Engineer: How does a nanobody cover a patch of greasy helical side chains while accommodating the histidine and charged residues beside it? That is the problem posed by this bacterial HTH arsR-type domain-containing protein.

Target: MTMVAGPPWDGLDKIIHVRARLGIVASLAARGAMSFGDLKETLEMSDGNLSVHVRTLEEAGYLEVTKEFVRRRPRTTMRLTTRGEQAFRDYVDCLESIVSPNNKR

Starting nanobody: QVQLQESGGGLVQAGGSLRLSCAASGNIDDDDILGWYRQAPGKERELVASITAGGITIYADSVKGRFTISRDNAKNTVYLQMNSLKPEDTAVYYCAAIRLRPPGSKGFFSGRYQYWGQGTQVTVSS

A model of the two together, with the target as the first chain:
């Protein structure tokens, strides 16, 4: 439905338009891959709250989680998928349309 | 319903700064998009800046780099810091809230409702 040419608010992605999930998506869009700890610190979220929203975004196909080893330490990183990047771009475009006073749809 | 109260307008010389505030009260929703609009005499109302609860901002091209919108979600208050003011910024500035509601369908944003403050005059003298 987010790609339908109907009213702009019909295209606003409900998964992204939640405060916590918008913060996660915007952070990853701006910074690229981030660890769980980095996201938690940046967004000032609890472990449990962050975990729930990361899972929701992963299940939607918007982010992926990878395990890496950096100097012998395990590191879990998150990154937007191509689908997630496009969904965020579409969200911003939809938002711009919603707030425009010259919207004549 | 939502009530919006602007403050901080006034007369300022070109190059100066002003900070507008808008206190939002009533049944504010996390999904509400807050923003500032302005209307100069004889012109159509235009977007100045908007902000989501998650912090995504949209600015009109004419104010980018000079104006900053911010939001305190705990106080349901939105701010507009206006720097490097120009005479063309002279207008009545309105605080606005946009609520998206599904018209009988849960899970989709459908239906668009707008709430407006009374406006505050900003006058930039040359």
């Amino acid at each position: 439905m987010t790609m339908v040419a109907g009213p702009p608010w019909d295209g606003l992605d409900k998964i992204i338009h939640v405060r916590a999930r918008l913060g996660i998506v915007a952070s990853l869009a701006a910074r690229g891959a981030m660890s769980f700890g980095d996201l938690k610190e940046t967004l000032e979220m609890s472990d449990g709250n962050l975990s729930v929203h990361v899972r929701t975004l992963e299940e939607a196909g918007y982010l992926e989680v990878t395990k890496e080893f950096v100097r012998r330490r395990p590191r879990t990183t998150m990154r937007l998928t191509t689908r997630g990047e496009q969904a965020f771009r579409d969200y911003v475009d939809c938002l711009e349309s919603i707030v425009s006073p010259n919207n004549k749809r | 319903q939502v009530q919006l109260q602007e403050s901080g307008g006034g007369l300022v010389q070109a190059g100066g700064s002003l900070r507008l505030s808008c206190a939002a009260s009533g049944n504010i929703d996390d999904d509400d998009i807050l923003g500032w609009y302005r209307q100069a005499p004889g012109k159509e109302r235009e977007l100045v800046a908007s902000i989501t609860a998650g912090g995504i901002t949209i600015y009109a091209d004419s104010v980018k780099g000079r104006f900053t919108i911010s939001r305190d979600n705990a106080k349901n208050t939105v701010y507009l810091q206006m720097n490097s003011l120009k005479p063309e910024d002279t207008a009545v500035y309105y605080c606005a809230a946009i609520r998206l509601r599904p018209p009988g369908s849960k899970g989709f944003f459908s239906g668009r409702y707008q709430y407006w403050g009374q406006g505050t005059q900003v006058t930039v003298s040359s």

Analyst: Every structure here is generated by a model, and every binding effect is predicted from those structures rather than measured. Numbering runs sequentially along each chain, without an antibody scheme.

At the start, the binder's CDR2 residues Thr52, Ile56 and Ile58 gather around target Leu95, and its framework Tyr37 hydrogen-bonds to the backbone of target Val99. CDR1 reaches target His17, while CDR3 lies against target Trp9 and Ile98.

Engineer: What happens with I56L and F108Y?

Analyst: Binder Ile56 rests against target Leu22, Phe88 and Leu95, whereas Phe108 in CDR3 has no lasting contact. Predicted affinity rises, and this mutant becomes the baseline. Leu56 keeps those partners and adds target Tyr91, though binder Ile58 loses target Val99. Tyr108 only grazes target Asp10 and Lys14. Leucine branches farther from the backbone and may fit this hydrophobic patch better, but neither swap is tested alone.

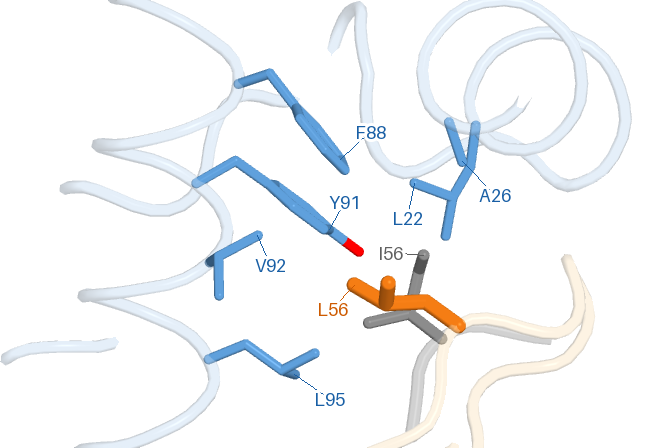
I56L beside target Leu22, Phe88, Tyr91 and Leu95, with the old side chain gray, the new one orange and target residues blue. Dashes in these pictures mark polar contacts in a single prediction; the text follows the consensus of the predictions, so the two can differ.

Engineer: And A53S with R112I?

Analyst: Ala53 in CDR2 touches target Arg19. Arg112 in CDR3 contacts target Trp9 and Asn103 and hydrogen-bonds to the target backbone at Ile98 and Ser100. Predicted binding is sharply reduced, with no reliable placement of the binder. Isoleucine cannot make those hydrogen bonds, although that need not be the cause.

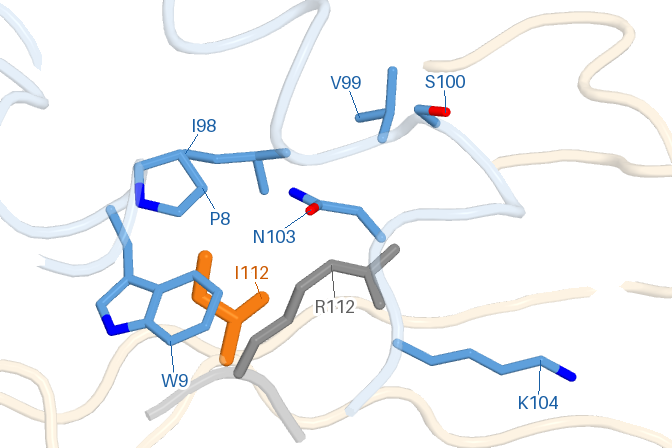
R112I overlaid on the baseline pose, near target Trp9, Ile98 and Ser100.

Engineer: What about S50F, G54W and Y108W?

Analyst: In CDR2, Ser50 meets target Val99, and Gly54 brushes target Arg19, Leu22 and Gly23. Binder Tyr108 skims target Asp10 and Lys14. The combination is computed to be strongly unfavorable. No dependable complex emerges, perhaps because large rings at two small CDR2 positions crowd the helices.

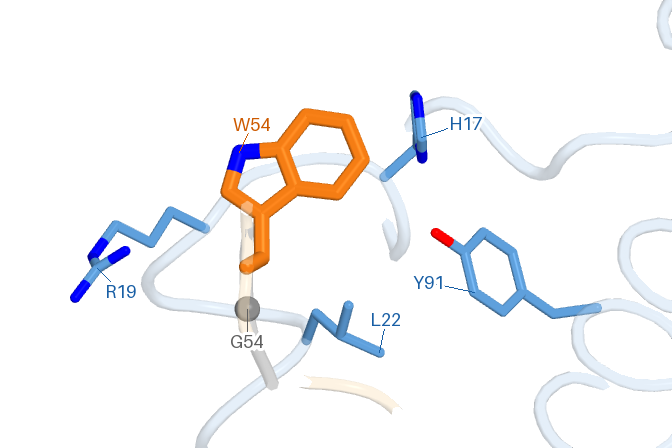
G54W with target His17, Arg19, Leu22 and Tyr91.

Engineer: How do L56P, G111S and R112Y fare?

Analyst: Binder Leu56 sits in the patch around target Tyr91. In CDR3, Gly111 grazes target Trp9, and Arg112 holds that ring and the target backbone. Predicted affinity falls steeply, and the pose is uncertain. Proline restricts the backbone and has less reach than leucine, so disturbed CDR2 packing is one possibility.

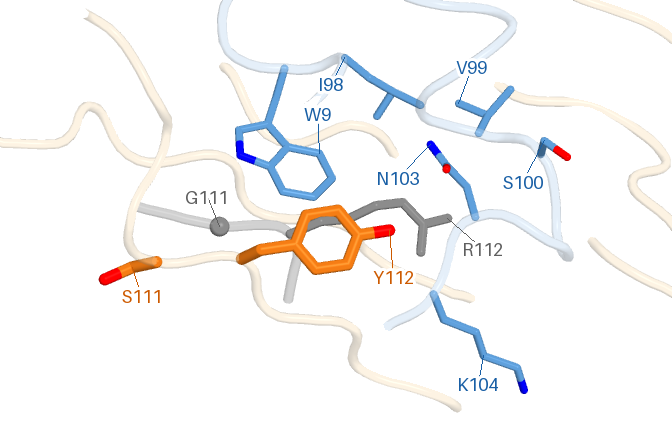
R112Y and G111S on the baseline pose, near target Trp9, Ile98 and Asn103.

Engineer: Suppose the swaps are I58L and I98G.

Analyst: Binder Ile58 lies against target Leu95 and Glu96. The binder's own Ile98, in CDR3, contacts the target's Ile98 and Val99. This mutant is far less likely to bind, by the model, which finds no convincing arrangement. Glycine may leave a cavity and loosen the loop, and leucine's different shape could contribute.

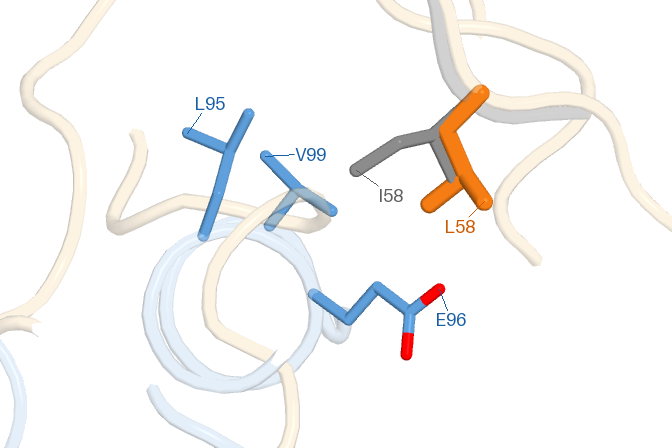
I58L on the baseline pose, beside target Leu95, Glu96 and Val99.

Engineer: What do D31N and G111Y do?

Analyst: Asp31 in CDR1 touches target His17 and hydrogen-bonds to it through the backbone, while binder Gly111 just reaches target Trp9. Predicted binding is greatly reduced, leaving no trustworthy contacts to read. Asparagine could keep a backbone bond, so suspicion leans toward replacing a flexible glycine with a bulky ring.

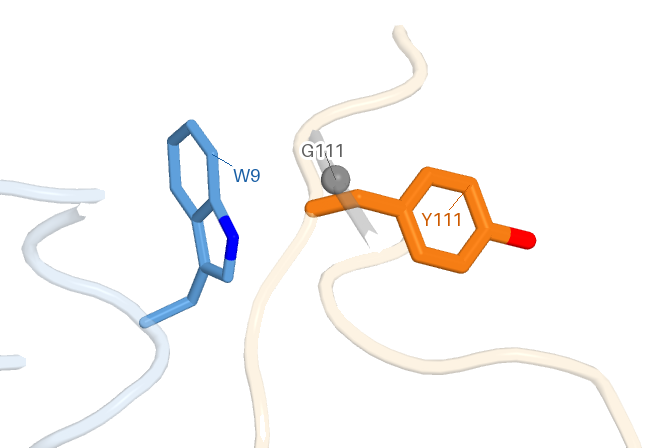
G111Y on the baseline pose, next to target Trp9.

Engineer: And I98D, Y108W and R112Y together?

Analyst: Binder Ile98 and Arg112 both engage the stretch around target Ile98, and binder Tyr108 lightly meets target Asp10 and Lys14. The set is computed to be highly unfavorable, with no settled pose. Burying aspartate against hydrocarbon is costly, which offers a plausible but unisolated cause.

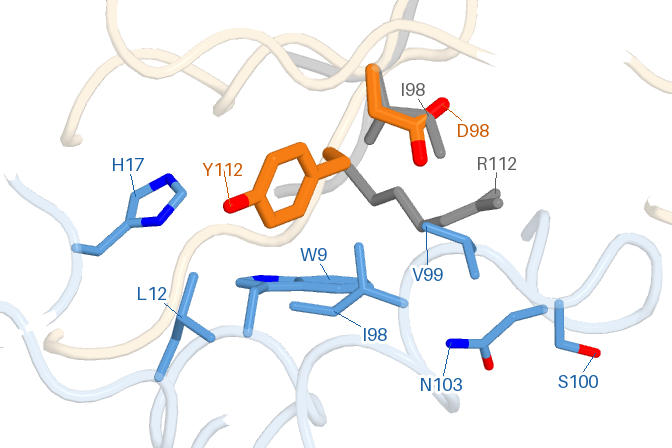
R112Y and I98D on the baseline pose, with target Trp9, Ile98 and Val99.

Engineer: What follows from I58D and R112E?

Analyst: Binder Ile58 covers target Leu95 and Glu96, and binder Arg112 bonds to the target backbone. Predicted affinity falls a long way, and the binder cannot be placed with confidence. Aspartate would remove nonpolar surface and might repel target Glu96, while glutamate cannot donate arginine's hydrogen bonds.

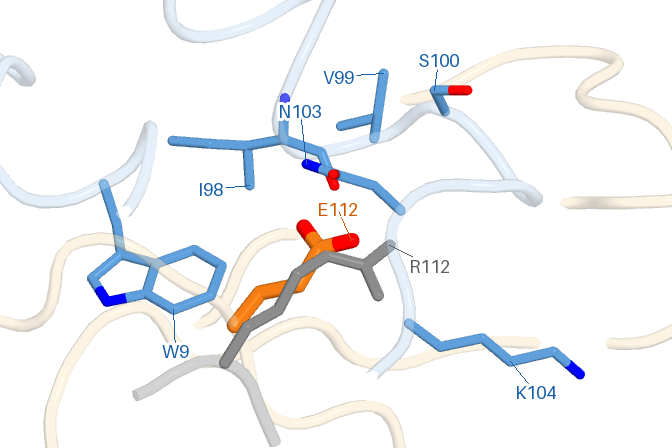
R112E on the baseline pose, near target Trp9, Ile98 and Ser100.

Engineer: How about I58M, S110F and R112W?

Analyst: Binder Ile58 and Arg112 have those same partners, and Ser110 in CDR3 brushes target Trp9. By the model, binding is much less likely. The geometry is unresolved, so crowding by two new rings near target Trp9 is only a guess.

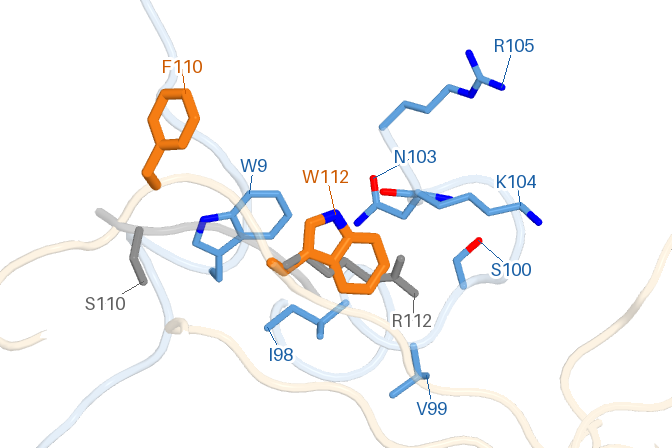
R112W and S110F on the baseline pose, with target Trp9, Ser100 and Asn103.

Engineer: What of F109Y with R112V?

Analyst: In this baseline, Phe109 in CDR3 only skims target Asp10, while binder Arg112 contacts target Trp9, Asn103 and the backbone. Predicted binding is essentially unchanged, so the baseline stays. Tyr109 settles against target Trp9, Leu12 and Lys14, and Val112 keeps only Trp9. Binder Leu100 gains target Leu12, but the two chains' Ile98 residues part. New packing may offset the lost hydrogen bonds, or those bonds may matter little.

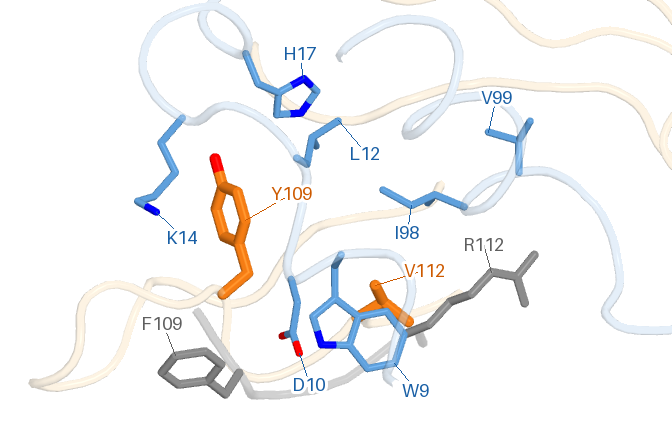
F109Y and R112V with target Trp9, Asp10, Leu12 and Lys14.

Engineer: And I58R with I98Y?

Analyst: These binder isoleucines together cover target Leu95, Glu96, Ile98 and Val99. The pair is computed to be very unfavorable and yields no credible pose. Arginine might in principle pair with target Glu96, but both replacements may be too large or polar here.

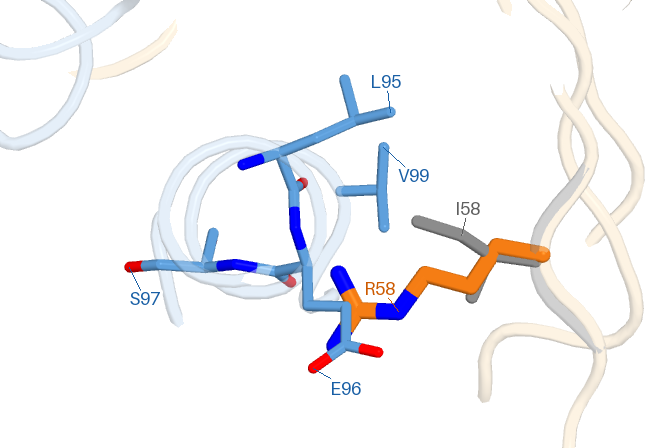
I58R on the baseline pose, beside target Leu95, Glu96 and Val99.

Engineer: What happens with A53S, G54A and G107D?

Analyst: Binder Ala53 rests on target Arg19, and binder Gly54 grazes target Arg19, Leu22 and Gly23. Gly107 in CDR3 has no regular partner. Predicted binding is improved, and all three swaps enter the baseline. Ser53 keeps target Arg19, Ala54 presses against target Leu22, and Asp107 stays free of the target. An added methyl at 54 may fill a small gap where tryptophan would not fit, though the gain belongs to the trio.

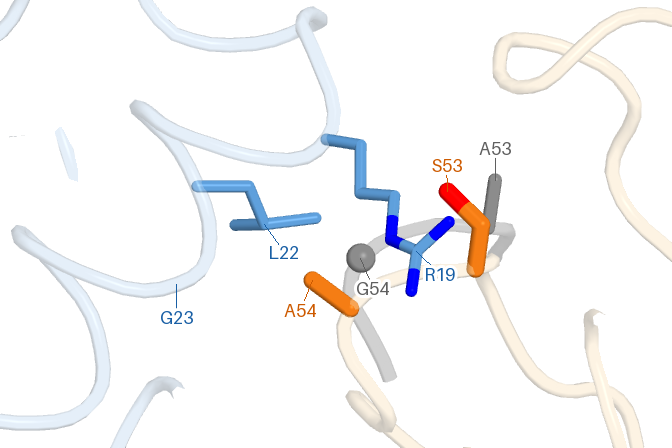
G54A and A53S with target Arg19, Leu22 and Gly23.

Engineer: From there, what do D31Y and S53D give?

Analyst: Binder Asp31 has its backbone bond with target His17, and binder Ser53 leans on target Arg19. Predicted affinity falls. Tyr31 loses contact, and Asp53 scarcely reaches the arginine despite its opposite charge. Binder Asp32 picks up a hydrogen bond to target His17, and binder Ile33 and Tyr37 gain target Val99, apparently without repaying the losses.

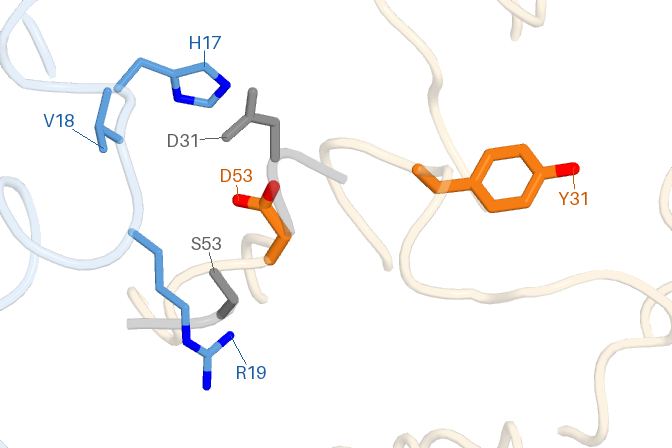
S53D and D31Y with target His17, Val18 and Arg19.

Engineer: How does F109Y do with Y115R?

Analyst: Binder Phe109 now lies against target Trp9, Leu12 and Lys14, while Tyr115 in CDR3 has no stable contact. This mutant is more likely to bind, by the model, and becomes the baseline. Neither new side chain holds the target, but binder Tyr37 gains packing with target Val99, and binder Leu100 with target His17. The loop may resettle, since contacts at the swapped positions do not explain the gain.

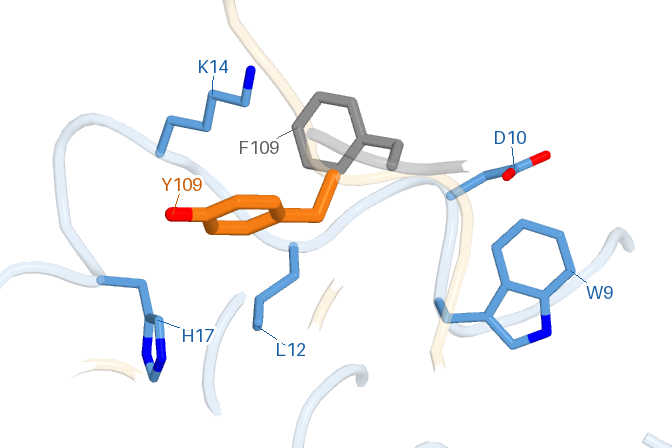
F109Y with target Trp9, Leu12, Lys14 and His17.

Engineer: And L56W with R112E?

Analyst: Binder Leu56 nestles among target Leu22, Tyr91 and Leu95, whereas binder Arg112 no longer has a consistent partner. Predicted binding is severely reduced, without a reliable structure. Tryptophan may overfill the patch, though the charge reversal could also disturb CDR3.

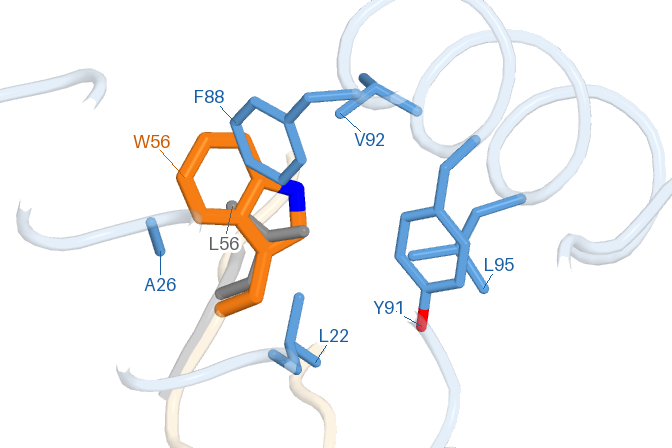
L56W with target Leu22, Phe88, Tyr91 and Leu95.

Engineer: What about I58V and G104D?

Analyst: Binder Ile58 spans target Leu95 and Glu96, and Gly104 in CDR3 makes no persistent contact. The mutant is computed to be unfavorable. Val58 retains only target Glu96, Asp104 finds no partner, and the pose shifts, with binder Tyr108 reaching target Pro8. Valine may be too short to cover target Leu95, although losing the glycine could matter too.

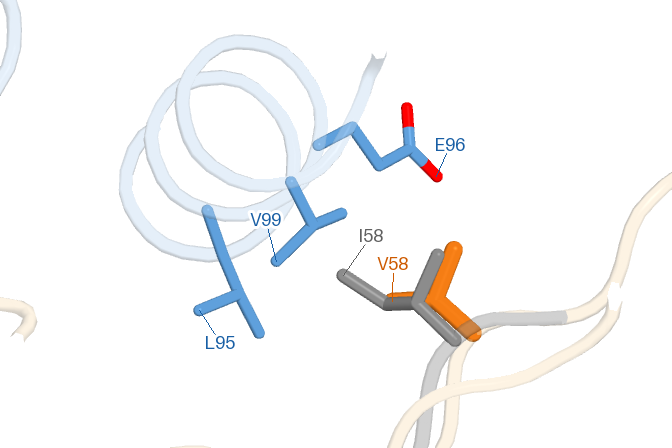
I58V with target Leu95, Glu96 and Val99.

Engineer: Which design comes out best overall?

Analyst: The one carrying A53S, G54A, I56L, G107D, F108Y, F109Y and Y115R. Its predicted binding is much improved over the start, with moderate confidence in the interface.

Final nanobody: QVQLQESGGGLVQAGGSLRLSCAASGNIDDDDILGWYRQAPGKERELVASITSAGLTIYADSVKGRFTISRDNAKNTVYLQMNSLKPEDTAVYYCAAIRLRPPGSKDYYSGRYQRWGQGTQVTVSS

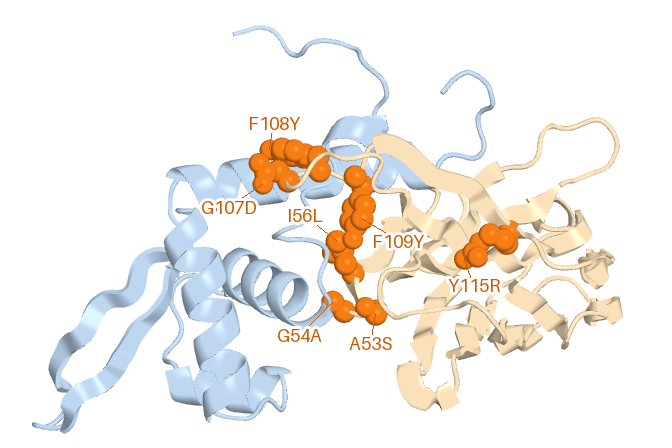
The whole final complex, with the target pale blue, the binder pale orange and side chains that differ from the start as orange spheres.

Engineer: So what does this target want from a binder?

Analyst: The predictions favor medium-sized aliphatic side chains against its helices. Binder Leu56 covers target Leu22, Tyr91 and Leu95, and binder Ile58 covers target Leu95 and Glu96. Binder Ile33 and Ile98 meet target Val99, while binder Leu100 reaches target Leu12, His17 and Ile98. Small residues, binder Thr52 and Ala54, suit the approach to target Leu22. Polar contacts complete the interface: binder Asp30 forms a salt bridge with target Arg19, and binder Tyr37 hydrogen-bonds to the backbone of target Val99.

The predictions disfavor mutants with large rings at binder positions 50, 54 or 56, proline at 56, or any tested replacement of binder Ile58 or Ile98. Most mutants lacking binder Arg112 also fare badly, yet one with valine holds level, so arginine appears dispensable in some settings. All these swaps come in combinations, so each preference remains an inference.